# Sequence changes in a minibinder against an HTH iclR-type domain

The target is an HTH iclR-type domain-containing protein from Moraxellaceae.

Target sequence: MAQSTKRALKIIKAMRSATFSGISVTELAQSVGTSAVNICRDLDDLMDEGMVEKRDDGRYQLSVAMLQIAAAYQTDYNRMASRLAEINNRINNH

Starting binder: SKERLLEIGEHEIREFSNASKSRAKEELKEQGLSGAEELVLEFIDEHKDFMINSFKREIRRLR

Computed backbone of the complex, before any changes:
């Protein structure tokens, strides 16, 4: 459903903020603004899809595959951002 | 002109977004992560809208 998709996006965004330390169910529930039961359900779905991994300490993090995709996106974004910076320079040039 | 540069910049952002969605679909399929497609494409669309709005705001401040 669209509501569960929006909540899943909030979870993914929160995990990017905690890439090295991982994040707990309690911290996710607070960050997203929902119940721990909902977070656990979403995490199970995300793990089944291969997007999230559970750490040995019980915390959760983005899967390696998802981090690789995010890195490729960041590289492409950096190239586009450079082009926009050139556009801004052209406005400021005489 | 500012109108011309707004068109160029918005075009660049939209082209990046379209290319990124195509690449993400392909990479997700290759990694067996097709179930993640909806979420990843939605993120890219949200980022596109944010970038376009931010770019327009910045250009309009150059008066």
């Amino acid at each position: 459903m669209a509501q569960s998709t929006k909540r899943a996006l909030k979870i993914i965004k929160a995990m990017r903020s905690a890439t090295f330390s991982g994040i707990s169910v309690t911290e996710l529930a607070q960050s997203v603004g929902t119940s721990a039961v909902n977070i656990c359900r979403d995490l199970d779905d995300l793990m089944d899809e291969g997007m999230v991994e559970k750490r040995d300490d019980g915390r959760y993090q983005l899967s390696v595959a998802m981090l690789q995709i995010a890195a490729a996106y960041q590289t492409d974004y950096n190239r586009m951002a450079s082009r926009l910076a050139e556009i801004n320079n052209r406005i400021n040039n005489h | 002109s500012k109108e011309r540069l707004l068109e160029i910049g918005e075009h660049e952002i939209r082209e990046f977004s379209n290319a990124s969605k195509s690449r993400a679909k392909e990479e997700l399929k290759e990694q067996g992560l097709s179930g993640a497609e909806e979420l990843v494409l939605e993120f890219i669309d949200e980022h596109k809208d944010f970038m376009i709005n931010s770019f327009k705001r910045e250009i309009r401040r150059l008066r």

All structures and outcomes here are computed predictions, not measurements.

## The central surface, from target Met51 to Asp76

The starting binder serves as the first template. Ser20Phe/Ala36Gln/Val40Met replaces residues that touch target Tyr73, Met51 and, faintly, Met66, respectively. The binder is now predicted to bind far less readily. No reliable complex emerges, so crowding by the larger side chains is only a possibility.

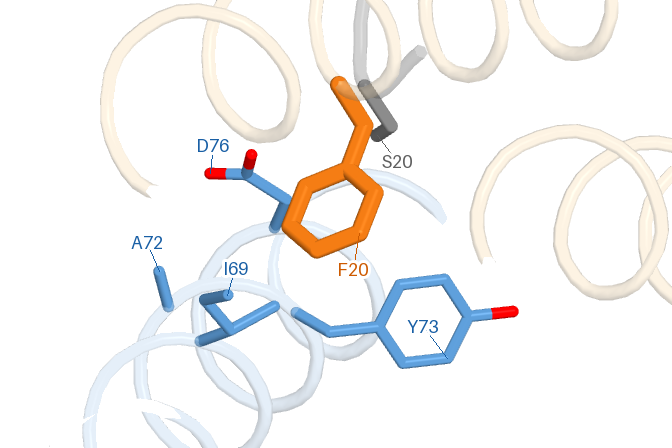
Ser20Phe near target Tyr73 and Asp76, with the old side chain gray, the new one orange and target residues blue. These views use one predicted model apiece and draw its polar contacts as dashes; the description keeps to bonds found in a majority of the models.

In Leu5Tyr/Ser20Arg/Leu39Asn/Glu46Asp, the original Leu5 meets target Ile87 and Ile91, Ser20 meets target Tyr73, Leu39 covers target Thr5, Ala8, Leu9 and Met51, and Glu46 pairs with target Lys13. This variant is expected to lose much of its affinity. Arg20 adds a salt bridge to target Asp76, but Asn39 keeps only target Met51, suggesting that an amide suits this largely nonpolar patch poorly.

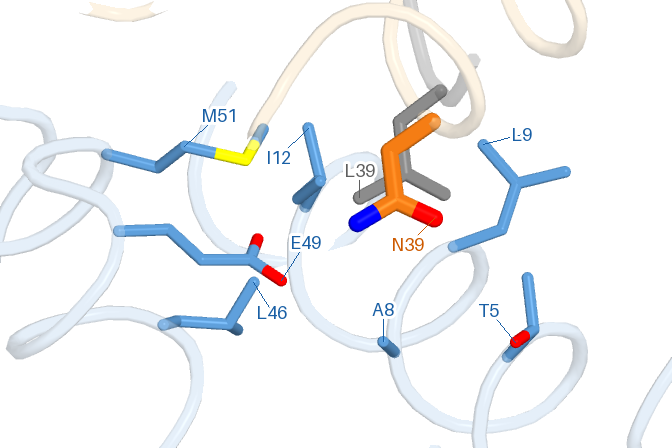
Leu39Asn among target Thr5, Ala8, Leu9 and Met51.

Ser20Ala/Ala24Leu/Phe50Glu alters the serine on target Tyr73 and two residues without steady contacts. Together, the changes improve predicted binding, and this variant becomes the template. Ala20 stays on target Tyr73, Leu24 reaches target Ile69 and Tyr73, and Glu50 grazes target Lys13. Binder Arg23 and Leu33 also gain contacts, so fuller central packing may contribute.

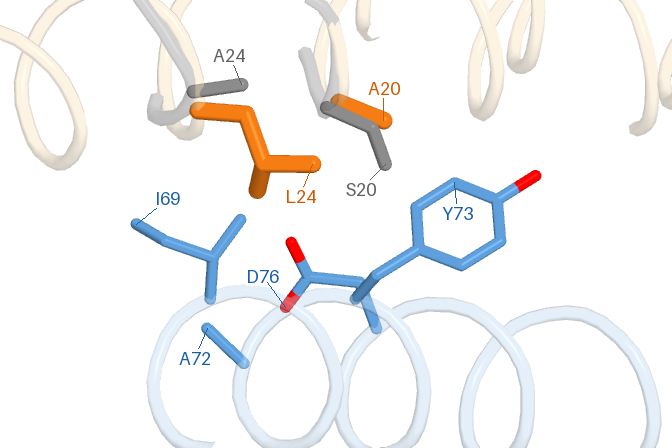
Ala24Leu and Ser20Ala beside target Ile69 and Tyr73.

Arg23Ile/Ala36Ile/Glu46Phe/Glu58Lys replaces, in order, a salt bridge to target Asp76, a contact with target Met51, a salt bridge to target Lys13 and a hydrogen bond to target Asn88. The set amounts to a large predicted downgrade. The binder cannot be placed reliably, perhaps owing to lost polar pairings or bulk at position 36.

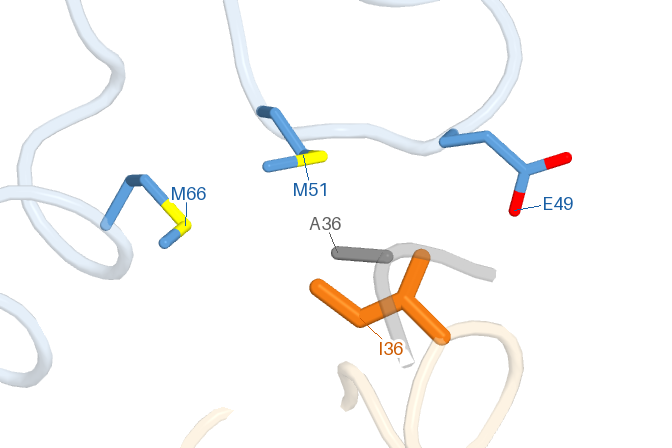
Ala36Ile near target Glu49, Met51 and Met66.

In Leu33Met/Gly35Lys/His47Ile, the original Leu33 lies on target Gly50, Ala65 and Met66, Gly35 grazes target Glu49, and His47 hydrogen-bonds to target Tyr73. The modelled binder now binds far less readily. Lys35 pairs with target Asp48, but Met33 shifts its contacts, Ile47 cannot form the hydrogen bond, and binder Arg23 and Leu24 lose packing. These losses plausibly outweigh the new salt bridge.

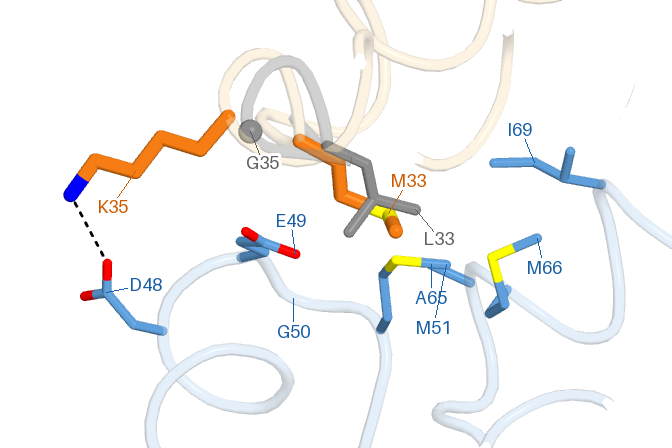
Leu33Met and Gly35Lys beside target Asp48, Glu49, Gly50 and Met66.

Leu33Met/Glu42His/Ile59Val changes the same leucine, a glutamate grazing target Leu9 and an isoleucine grazing target Asn88 and Ile91. The variant is predicted to lose affinity. Met33 trades target Ala65 and Met66 for Met51 and Ile69, His42 meets target Thr5, and binder Val59 and Leu62 lose touch with target Ile91. Either the shift or the lost packing could be responsible.

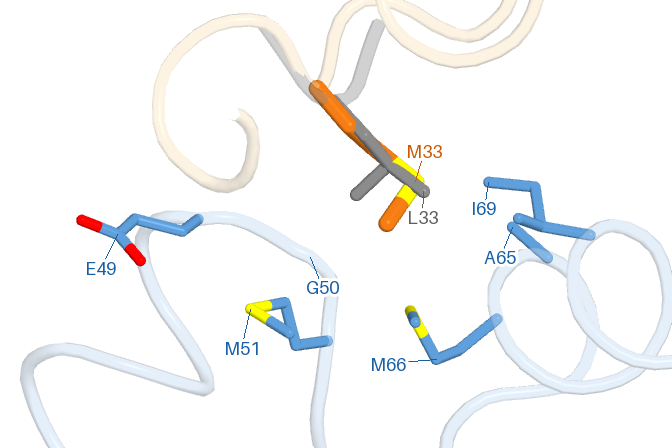
Leu33Met among target Gly50, Met51, Ala65 and Ile69.

## The aromatic core and its flanks

Glu12Met/Ile13Glu/Leu24Phe/His47Phe alters the salt bridge to target Arg83, a contact with target Leu84 and two partners of target Tyr73. In this binder, the changes severely impair predicted binding. No dependable complex results; placing a charge against target Leu84 is one plausible cause.

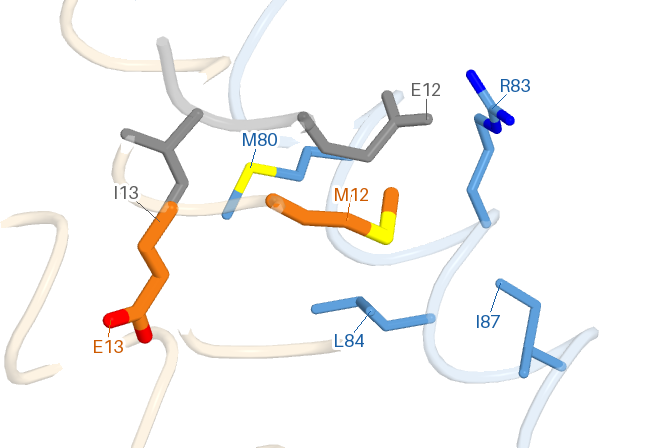
Glu12Met and Ile13Glu near target Arg83 and Leu84.

In Arg23Lys/Leu24Ala/Phe43Leu, the arginine pairs with target Asp76, the leucine covers target Ile69 and Tyr73, and the phenylalanine spans target Leu9, Lys13 and Tyr73. The set is roughly neutral for predicted binding, and the template stays. Lys23 keeps the salt bridge, Ala24 loses contact, and Leu43 misses target Tyr73. New packing by binder Glu27 and Val40 may compensate.

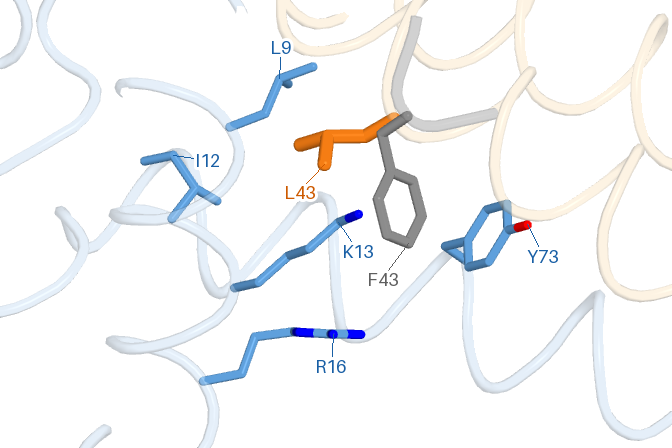
Phe43Leu among target Leu9, Lys13 and Tyr73.

Glu12Val/Glu38His/His47Gln replaces the partner of target Arg83, a residue grazing target Thr5, and the ring against target Tyr73 and Tyr77. The binder is now expected to bind less readily. Val12 touches target Arg83 and Leu84 without a salt bridge, and Gln47 only brushes target Tyr73. Either loss could matter.

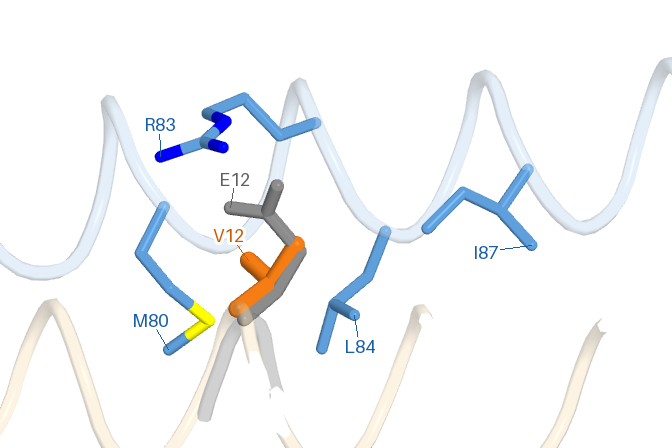
Glu12Val beside target Arg83 and Leu84.

Arg23Lys/Leu39Ile/Phe43His changes the partner of target Asp76 and two hydrophobic residues on target Leu9. This variant loses computed affinity. Lys23 keeps its salt bridge and Ile39 most of its packing, whereas His43 merely skims target Leu9, Lys13 and Arg16. The smaller, more polar ring is the likeliest cause.

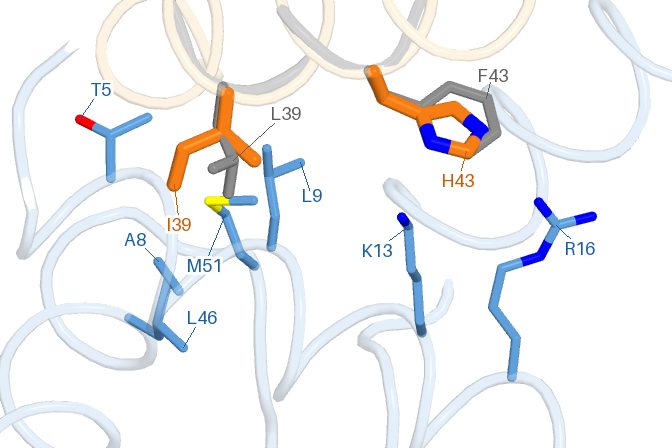
Leu39Ile and Phe43His near target Ala8, Leu9 and Lys13.

In Leu24Ala/Gln31Arg/Met51Ile, the leucine touches target Ile69 and Tyr73, the glutamine target Ala65 and Gln68, and the methionine target Tyr77 and Met80. The changes have little effect on predicted binding and are not kept. Arg31 retains the hydrogen bond to target Gln68, and Ile51 retains its packing. Ala24 loses contact, possibly offset by binder Arg31 and Glu27 covering target Ile69.

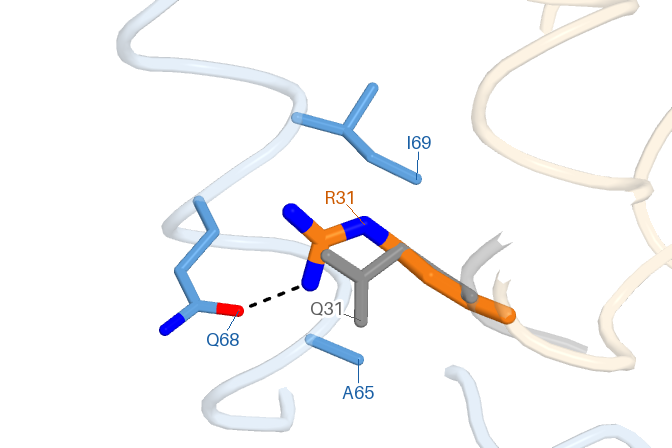
Gln31Arg beside target Ala65, Gln68 and Ile69.

Glu12Asp/Phe43Met/Glu50Tyr alters the partner of target Arg83, the ring spanning target Leu9, Lys13 and Tyr73, and a residue grazing that lysine. The result is a predicted downgrade. Asp12 keeps the salt bridge and Tyr50 makes no steady contact. Met43 touches only target Leu9 and Ile12, and binder Arg23 and Leu24 lose packing, suggesting a looser core.

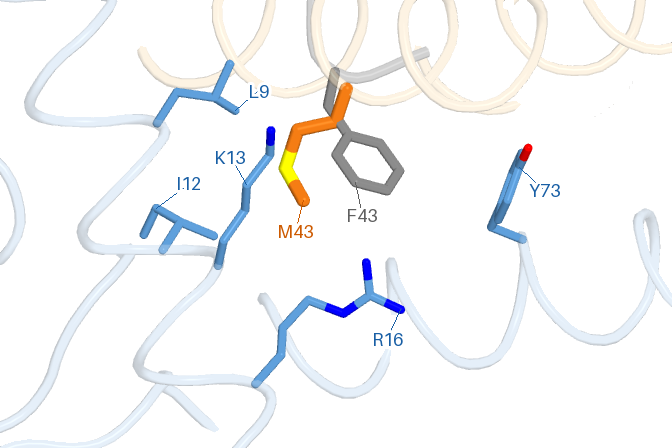
Phe43Met among target Leu9, Ile12, Lys13 and Tyr73.

## The target's N- and C-terminal helices

In Gly9Tyr/Gln31Met/Glu46Met/Phe55His, the original Gly9 and Phe55 adjoin target Leu84, while Gln31 and Glu46 make polar contacts with target Gln68 and Lys13. The binder is now predicted to bind far less readily. Without a reliable complex, crowding at position 9 and lost polar pairings remain conjectures.

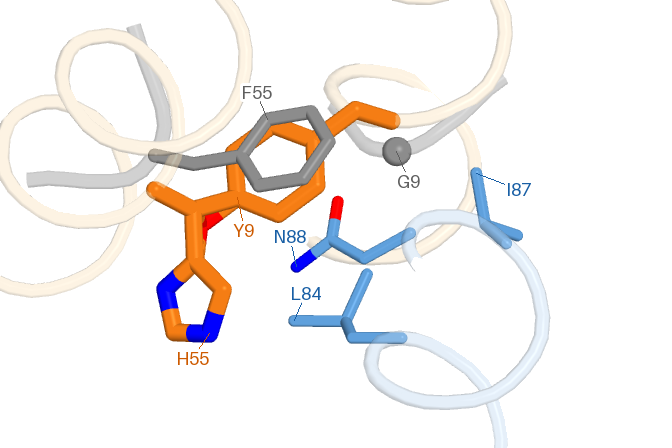
Phe55His and Gly9Tyr, overlaid on the template's pose, near target Leu84, Ile87 and Asn88.

Arg23Lys/Leu39Ile/Glu42Leu changes the partner of target Asp76, the leucine on target Thr5, Ala8, Leu9 and Met51, and a glutamate grazing target Leu9. The variant is expected to gain affinity and becomes the template. Leu42 lies across target Thr5, Lys6 and Leu9, and binder Glu38 hydrogen-bonds to target Thr5. The other two changes also occur in the weaker Phe43His variant, so added nonpolar contact at position 42, with Phe43 intact, is the probable benefit.

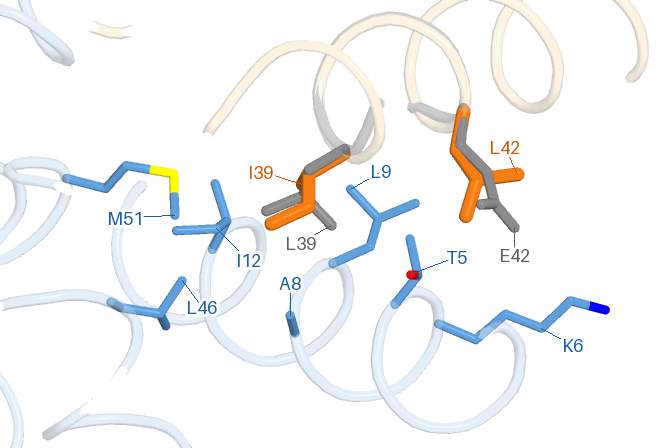
Leu39Ile and Glu42Leu beside target Thr5, Lys6, Ala8 and Leu9.

In Phe16Tyr/Lys23Tyr/Glu27Asp/Met51Ile, the phenylalanine nestles among target Tyr73, Asp76, Tyr77 and Met80, the lysine pairs with target Asp76, the glutamate brushes target Ile69, and the methionine meets target Tyr77 and Met80. Together, the changes greatly impair predicted binding. The binder's placement is uncertain; a buried hydroxyl at position 16 or the lost salt bridge may be responsible.

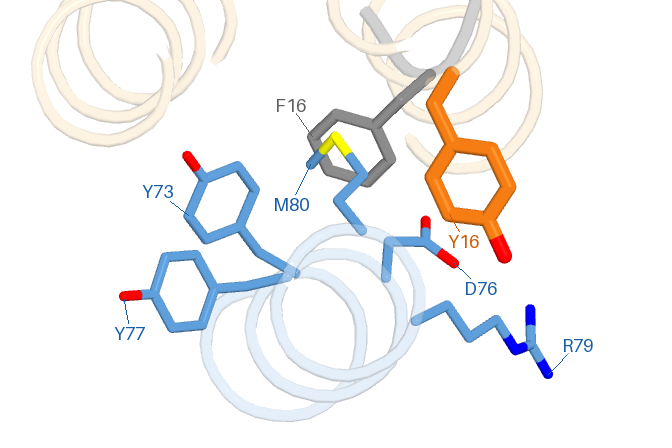
Phe16Tyr among target Tyr73, Asp76, Tyr77 and Met80.

Leu5Thr/Glu38Pro/Ile59Val/Leu62Ser replaces three hydrophobic residues near target Ile91 and the glutamate bonded to target Thr5. The set is a predicted upgrade and becomes the template. Ser62 hydrogen-bonds to target Asn88, binder Thr5 still touches target Ile91, and binder Ile8 regains target Ile87. Pro38 and Val59 make only light contact. These mixed gains and losses do not clearly explain the improvement.

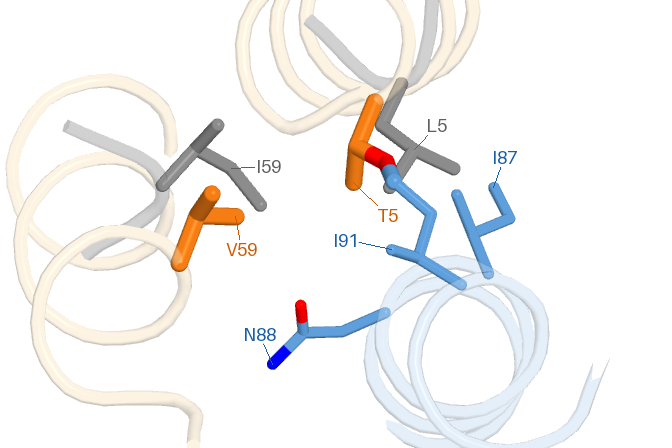
Leu5Thr and Ile59Val near target Ile87, Asn88 and Ile91.

In Thr5Ile/Leu28Lys/Leu42Phe, the threonine touches target Ile91, Leu28 covers target Ile69, and Leu42 spans target Thr5, Lys6 and Leu9. The modelled binder now binds far less readily. Ile5 adds target Ile87 and Phe42 keeps the same partners, but Lys28 loses contact and binder Gln31 releases target Ala65 and Gln68. A charge probably fits poorly at this nonpolar site.

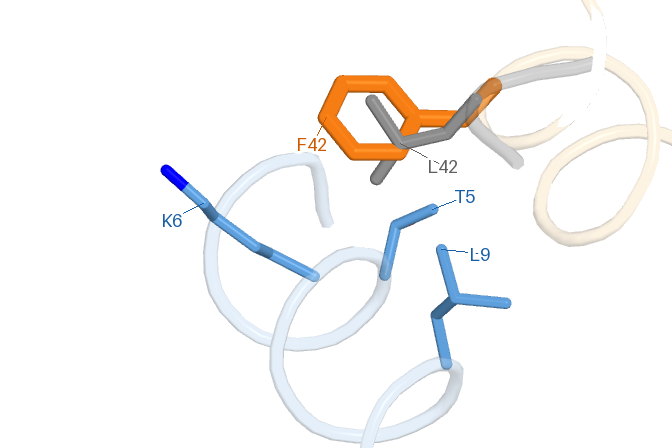
Leu42Phe beside target Thr5, Lys6 and Leu9.

Glu12Asp/Ile13Phe/Met51Val changes the partners of target Arg83, Leu84 and Tyr77, respectively. The variant is predicted to lose much of its affinity. No trustworthy complex shows why, although a bulky Phe13 or a short Val51 could disturb the packing.

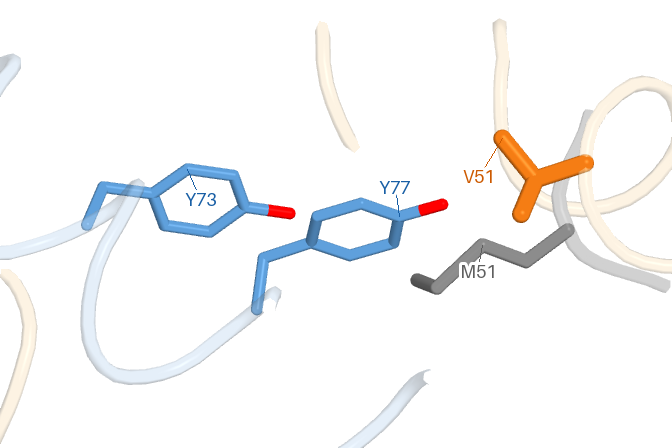
Met51Val, overlaid on the template's pose, near target Tyr73 and Tyr77.

## The whole interface

The best design carries Leu5Thr/Ser20Ala/Arg23Lys/Ala24Leu/Glu38Pro/Leu39Ile/Glu42Leu/Phe50Glu/Ile59Val/Leu62Ser. Its interface is confidently modelled, and its predicted binding is far better than that of the starting binder.

Final sequence: SKERTLEIGEHEIREFSNAAKSKLKEELKEQGLSGAEPIVLLFIDEHKDEMINSFKREVRRSR

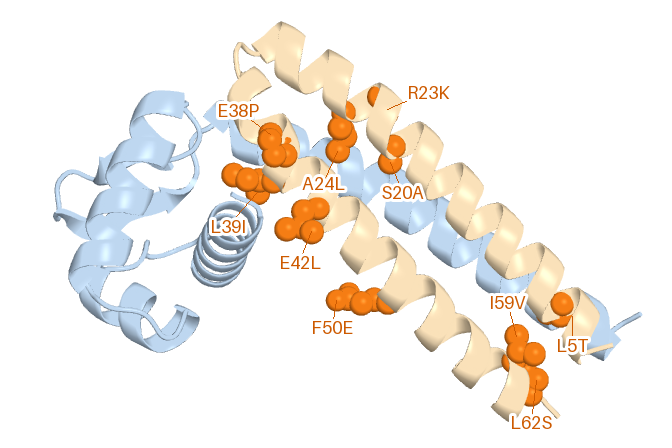
The final complex, with the target pale blue, the binder pale orange and changed side chains as orange spheres.

Because every variant combines changes, preferences at single positions are inferences. The predictions favor a core of binder Phe16, Phe43 and hydrogen-bonding His47 around target Tyr73, with small residues at positions 20 and 36. They favor aliphatic side chains at position 13 against target Leu84, at 28 against target Ile69, at 33 against target Ala65 and Met66, and at 39 and 42 against target Leu9. Binder Leu24 adds packing but appears dispensable, and leucine at 43 is tolerated in one combination.

At the rim, the predictions favor acids at positions 12 and 46 facing target Arg83 and Lys13, lysine or arginine at 23 facing target Asp76, and hydrogen-bonding groups at 31 and 62 facing target Gln68 and Asn88. They disfavor variants that put polar or charged groups at 13, 28 or 39, add bulk at 9, 20 or 36, replace His47, or remove those salt bridges.